# Reading the interface of a minibinder for a Succinimonas ATP-binding protein

The target is an ATP-binding protein from Succinimonas, or possibly one domain of it. Its site is a largely helical surface where hydrophobic side chains lie among charged ones.

Target sequence: MITIQIPASMEQILVLRKNISEALPEQYRELTFKAELITEELLTNICKYAKNDTTLKVSFACGMSFIDRHPAFLIELADTGNEHNPFIHLKTSGIEGSIEERSIGGVGLHLVEEMASHFVYSWVDSKNKIQIFLNVE

Starting binder, 81 residues: SELERRLERELQEIARKHPDAPVNEMVDLFRDRFLKLKEKLVEKEGVDAEEFYRAFLRIARRNLRRHLIGKKRRERARRRQ

The predicted pose of the binder on its target:
């Protein structure tokens, strides 16, 4: 699995989509749409919280892996921002305001949560790390 | 429901512009996820139904269009090889 470093910018989505296309085996090509959608929504969330912080760094990796001995496609995004698990925020959000205002990427992150076969959030080495697993079988 | 029918019409309009793609599978995916998220956010958490619909549709349209455009680019590249 090759890790790349990118700025927190939505312009990078084309680079990430290319990496997914190159890393996903042809026999699992049907997962391309899910993988790209998940990646875009995760990057959108990071860019929202970066708020033009030029010191924030993002790392991306993807490739075949395993979850519970089953093959899965792994998508990993990590950032050097403040510790924040965005999936916990969705569940404890204030009930004031529109869904867009309370959780930018709120519907998008809910969609990621529903589409992932498994996901893990961790705070490690002063980075937020999100790992998304998509079963291939 | 009325929101489900509205969503279906909007997604099918996008699909009509891309007749060669396996759009029905993507539409089915979005419809299925719409129903699950509507239950969770609108029915259980009290999010406004129209605000939820507009937010979901924006995300679905964006991602579907980008995927279909990307698919055409990859197909053109293969034909030139």

All structures and binding effects are computed, not measured. Each step alters the working design, the best binder so far. Residues belong to the binder unless identified as the target's.

## Step 1

Problem: Helix 2's Arg33 and Leu37 both touch target Leu111 and Glu114, loop residue Val47 touches target Ile99, and helix 3's Arg74 has no steady partner. Categorise the combination p.Arg33Glu, p.Leu37Phe, p.Val47Thr and p.Arg74Phe: affinity-enhancing, affinity-reducing or affinity-neutral.

Solution: Predicted affinity-neutral, so not kept. The binder sits differently, with Glu33 on target Val107, Phe37 on target Leu37 and Leu111, and Thr47 on target Phe33, obscuring individual effects.

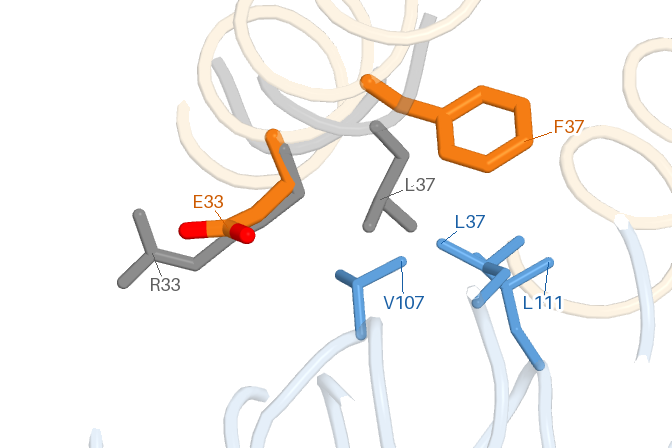
Substitutions p.Leu37Phe and p.Arg33Glu, overlaid in the new pose by target Leu37, Val107 and Leu111 (old side chains gray, new orange, target blue). Throughout, dashed lines are the polar contacts of just the one model drawn; the discussion ignores those that don't recur across predictions.

## Step 2

Problem: Helix 2's Met26 rests against target Phe33. Is p.Met26Ile worse at binding than the working design?

Solution: No, it is predicted to be better, and is kept. Ile26 retains that contact; its stiffer, branched side chain may fit the ring better.

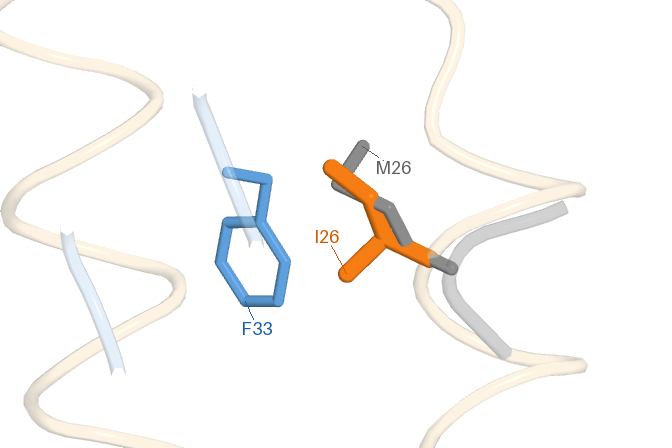
Substitution p.Met26Ile beside target Phe33.

## Step 3

Problem: Helix 2's Arg33 touches target Leu111, Glu114 and Met115, near target Lys34. Which binds more tightly, p.Arg33Leu or the working design?

Solution: The variant, by a large predicted margin, and it is kept. Leu33 touches the same partners, probably suiting their hydrophobic surfaces while removing repulsion from target Lys34.

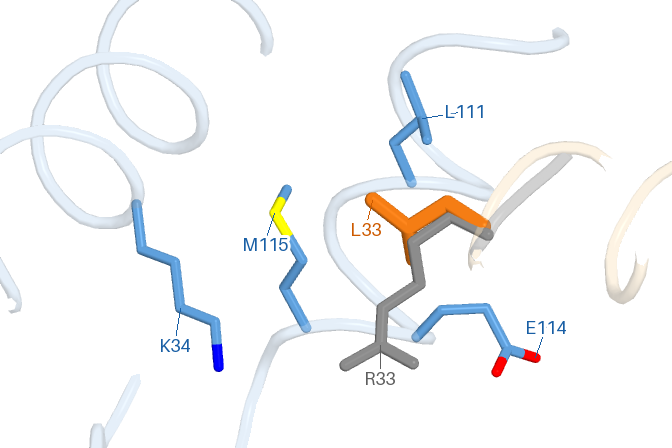
Substitution p.Arg33Leu among target Lys34, Leu111, Glu114 and Met115.

## Step 4

Problem: Helix 2's Leu29 and Phe30 contact target Phe33, and helix 3's Phe52 contacts target Val107. Categorise the combined effect of p.Leu29Ile, p.Phe30Arg and p.Phe52Leu on affinity.

Solution: Predicted strongly affinity-reducing, and discarded. No reliable pose emerges. Burying a charge at position 30 is a plausible but unisolated cause.

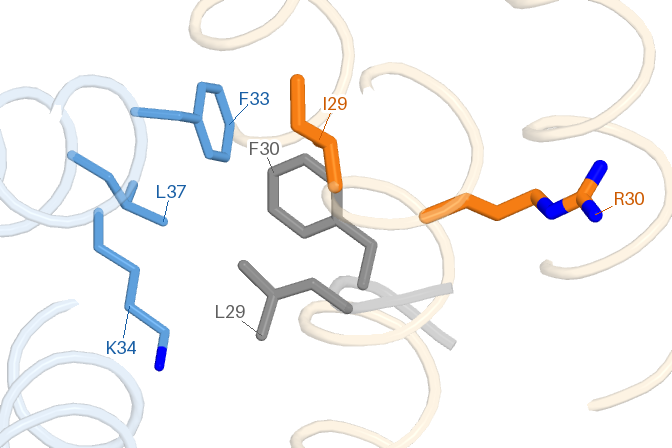
Substitutions p.Leu29Ile and p.Phe30Arg, overlaid on the earlier pose by target Phe33, Lys34 and Leu37.

## Step 5

Problem: Helix 3's Arg66 touches target Arg17 and forms a salt bridge with target Glu40. Does p.Arg66Tyr bind worse than the working design?

Solution: No, it is modelled as about equivalent, and is not kept. Tyrosine meets target Met10, Ile13 and Glu40, perhaps offsetting the lost bridge through packing.

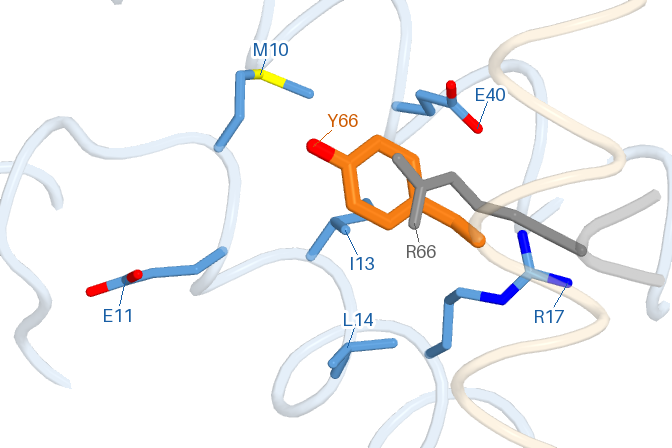
Substitution p.Arg66Tyr near target Met10, Ile13, Arg17 and Glu40.

## Step 6

Problem: Loop residue Val47 leans on target Ile99. Compare p.Val47Thr with the working design: which binds more tightly?

Solution: The working design, by far in the prediction, so it stays. Thr47 finds no steady partner, and the pose shifts, separating Ala55 and Phe56 from target Val107. Threonine resembles valine in shape, so its polarity may be responsible.

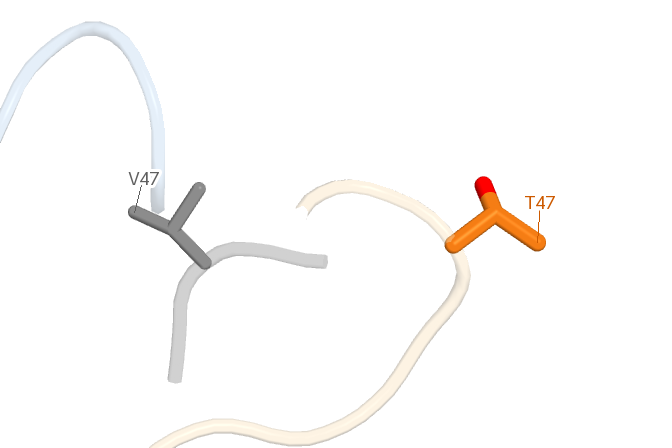
Substitution p.Val47Thr, with the old binder overlaid on the new pose.

## Step 7

Problem: Phe30 touches target Phe33 and Leu37; binder Leu37 touches target His110 and Leu111. In helix 3, Glu51 meets target Ser98 and Ile99, while Phe52 meets target Val107. Categorise p.Phe30Glu, p.Leu37Met, p.Glu51Ile and p.Phe52Met together.

Solution: Computed as strongly affinity-reducing, and discarded. The binder's placement becomes uncertain, possibly because aromatic packing is lost, though no single substitution can be blamed.

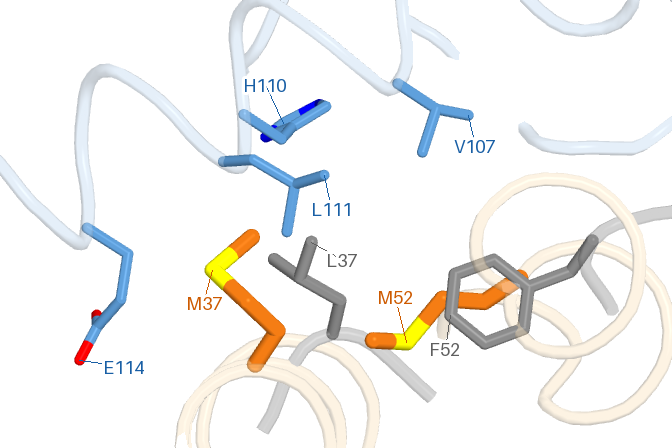
Substitutions p.Leu37Met and p.Phe52Met with target Val107, His110, Leu111 and Glu114.

## Step 8

Problem: Arg66 still pairs with target Glu40. Is p.Arg66Glu worse at binding than the working design?

Solution: Yes, it is predicted to be worse, and is dropped. Glu66 bridges to target Arg17 but lies near target Glu40, whose repulsion probably outweighs that gain.

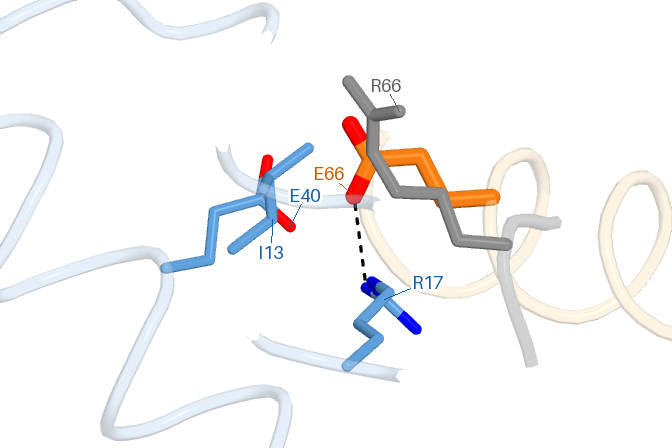
Substitution p.Arg66Glu near target Ile13, Arg17 and Glu40.

## Step 9

Problem: Leu33 and helix 3's Phe56 touch target Leu111, helix 2's Leu41 touches target His110, and Phe52 touches target Val107. Which binds more tightly, the working design or a variant combining p.Leu33Ile, p.Leu41Ile, p.Phe52Ile and p.Phe56Ala?

Solution: The working design, by a wide computed margin, so it stays. The variant cannot be placed reliably; shrinking and reshaping these hydrophobic residues may leave gaps.

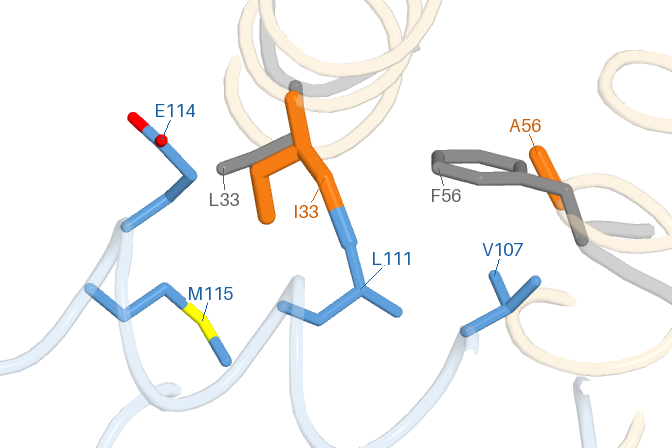
Substitutions p.Leu33Ile and p.Phe56Ala with target Val107, Leu111, Glu114 and Met115.

## Step 10

Problem: In helix 3, Asn63 hydrogen-bonds to target Glu41, Arg66 pairs with target Glu40, and Gly70 lacks a steady partner. Categorise p.Asn63Ser, p.Arg66Tyr and p.Gly70Glu together.

Solution: Predicted affinity-enhancing, and all are kept. Ser63 hydrogen-bonds to target Glu40, which loses its bridge to Arg62. Tyr66 lies against target Ile13, Arg17 and Glu40; Glu70 grazes target Leu14, Arg17 and Lys18; Ile69 reaches target Leu14. Since tyrosine alone is neutral, the gain probably involves its companions.

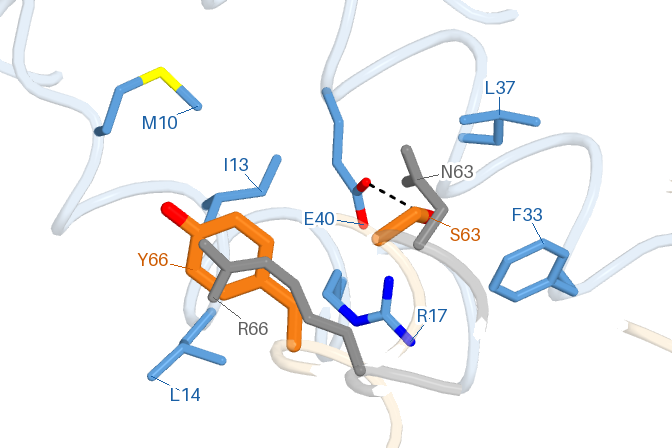
Substitutions p.Asn63Ser and p.Arg66Tyr near target Ile13, Arg17, Phe33 and Glu40.

## Step 11

Problem: Glu51 rests on target Ile99. Does p.Glu51Lys bind worse than the working design?

Solution: Yes, far worse in the prediction, and it is dropped. With no dependable pose, contacts cannot explain why.

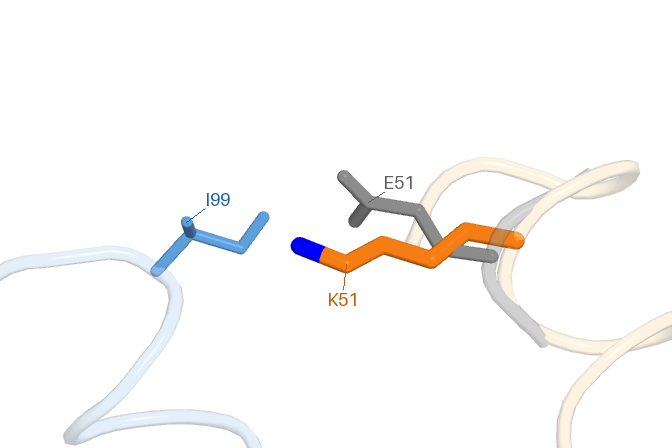
Substitution p.Glu51Lys, overlaid on the earlier pose beside target Ile99.

## Step 12

Problem: Leu29 touches target Phe33 and Lys34. Compare p.Leu29Tyr with the working design: which binds more tightly?

Solution: The working design is expected to, by far, and stays. Tyr29 keeps both partners and adds target Met115, so contacts do not explain the loss. The ring may be too bulky.

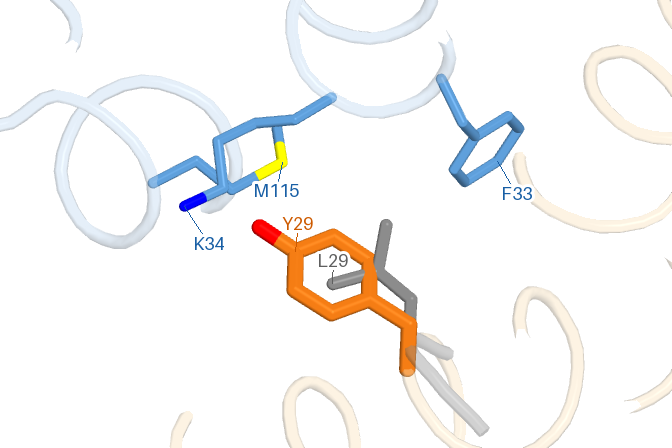
Substitution p.Leu29Tyr among target Phe33, Lys34 and Met115.

## Step 13

Problem: Helix 2's Lys36 forms a salt bridge with target Glu114. Categorise the effect of p.Lys36Phe on affinity.

Solution: Modelled as affinity-reducing, and discarded. Phenylalanine still touches the glutamate but cannot pair with its charge, the likely cost.

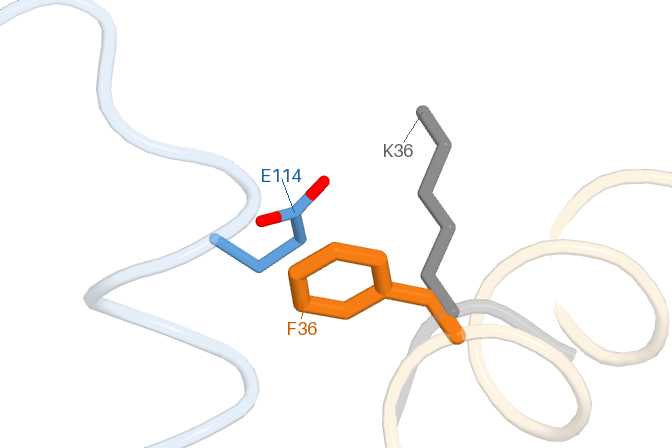
Substitution p.Lys36Phe beside target Glu114.

## Step 14

Problem: Phe52 sits against target Val107. Is p.Phe52Trp worse at binding than the working design?

Solution: Yes, it is predicted to be much worse, and is dropped. Trp52 only brushes target Ile99 and Val107, and Lys36 loses its salt bridge. The larger ring apparently fits poorly.

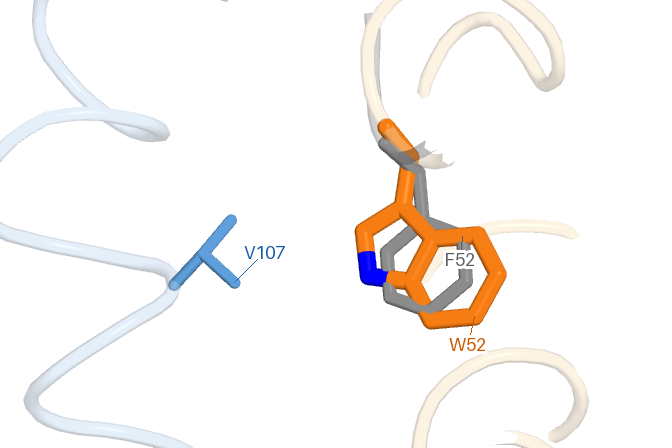
Substitution p.Phe52Trp beside target Val107.

## Step 15

Problem: Helix 3's Arg76 makes no lasting target contact. Which binds more tightly, p.Arg76Ala or the working design?

Solution: Neither; their predicted binding looks equivalent, so arginine stays. Alanine also lacks a partner, suggesting a position outside the interface.

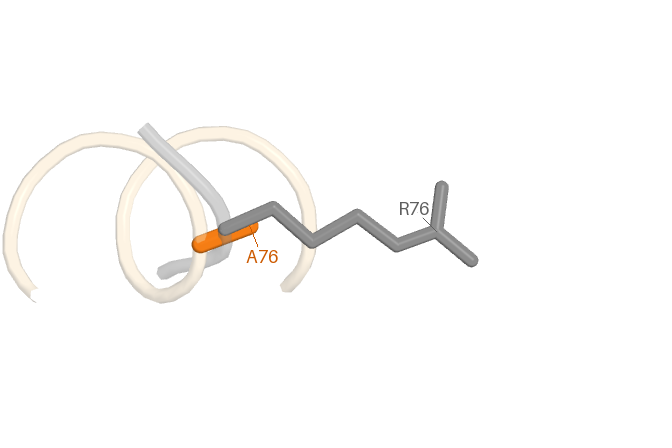
Substitution p.Arg76Ala, with no target residue nearby.

## Step 16

Problem: Leu29 touches target Phe33 and Lys34, while Glu51 touches target Ile99. Val23 (helix 2) and Leu68 (helix 3) lack steady partners. Categorise p.Val23Leu, p.Leu29Gln, p.Glu51Lys and p.Leu68Ile together.

Solution: Predicted affinity-enhancing, and all are kept. Gln29 stays on target Phe33, while Lys51 bridges to target Glu100 and touches target Ile104. Leu23 and Ile68 remain without partners, and Lys36 loses its bridge. Lys51 alone fares very poorly, so its effect appears to depend on the accompanying substitutions.

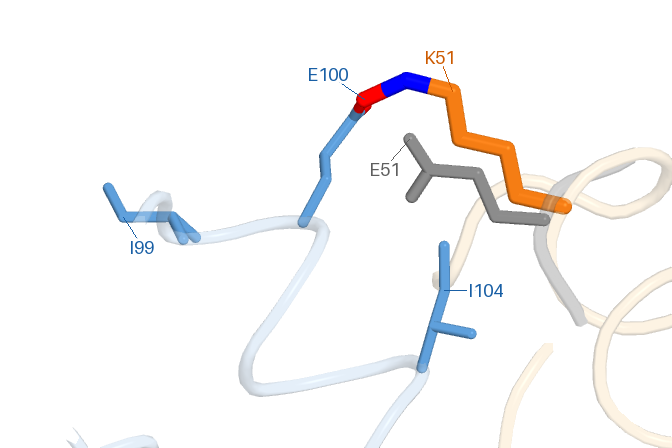
Substitution p.Glu51Lys near target Ile99, Glu100 and Ile104.

## What the target wants

The best design carries the substitutions from steps 2, 3, 10 and 16, and is predicted to bind far better than the start.

Final sequence: SELERRLERELQEIARKHPDAPLNEIVDQFRDLFLKLKEKLVEKEGVDAEKFYRAFLRIARRSLRYHIIEKKRRERARRRQ

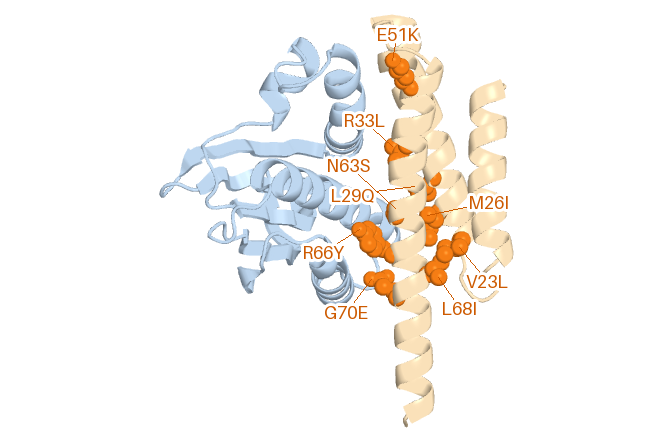
The final complex, with target pale blue, binder pale orange and substituted side chains as orange spheres.

The predictions favor a closely fitted hydrophobic centre: Ile26 and Phe30 on target Phe33; Leu33, Leu37, Phe56 and Ile59 around target Leu111; and Phe52 on target Val107.

Around it, they favor complementary polar groups: Lys40 with target Glu113, Arg62 with target Glu41, and Lys36 near target Glu114. Ser63 and Tyr66 by target Glu40, Glu70 by target Arg17, Gln29 by target Phe33 and Lys51 by target Glu100 are favored as parts of combinations.

They disfavor arginine at 33, tyrosine at 29, phenylalanine at 36, threonine alone at 47, tryptophan at 52 and glutamate at 66. Charge at 30 also looks risky, although it appears only alongside other substitutions.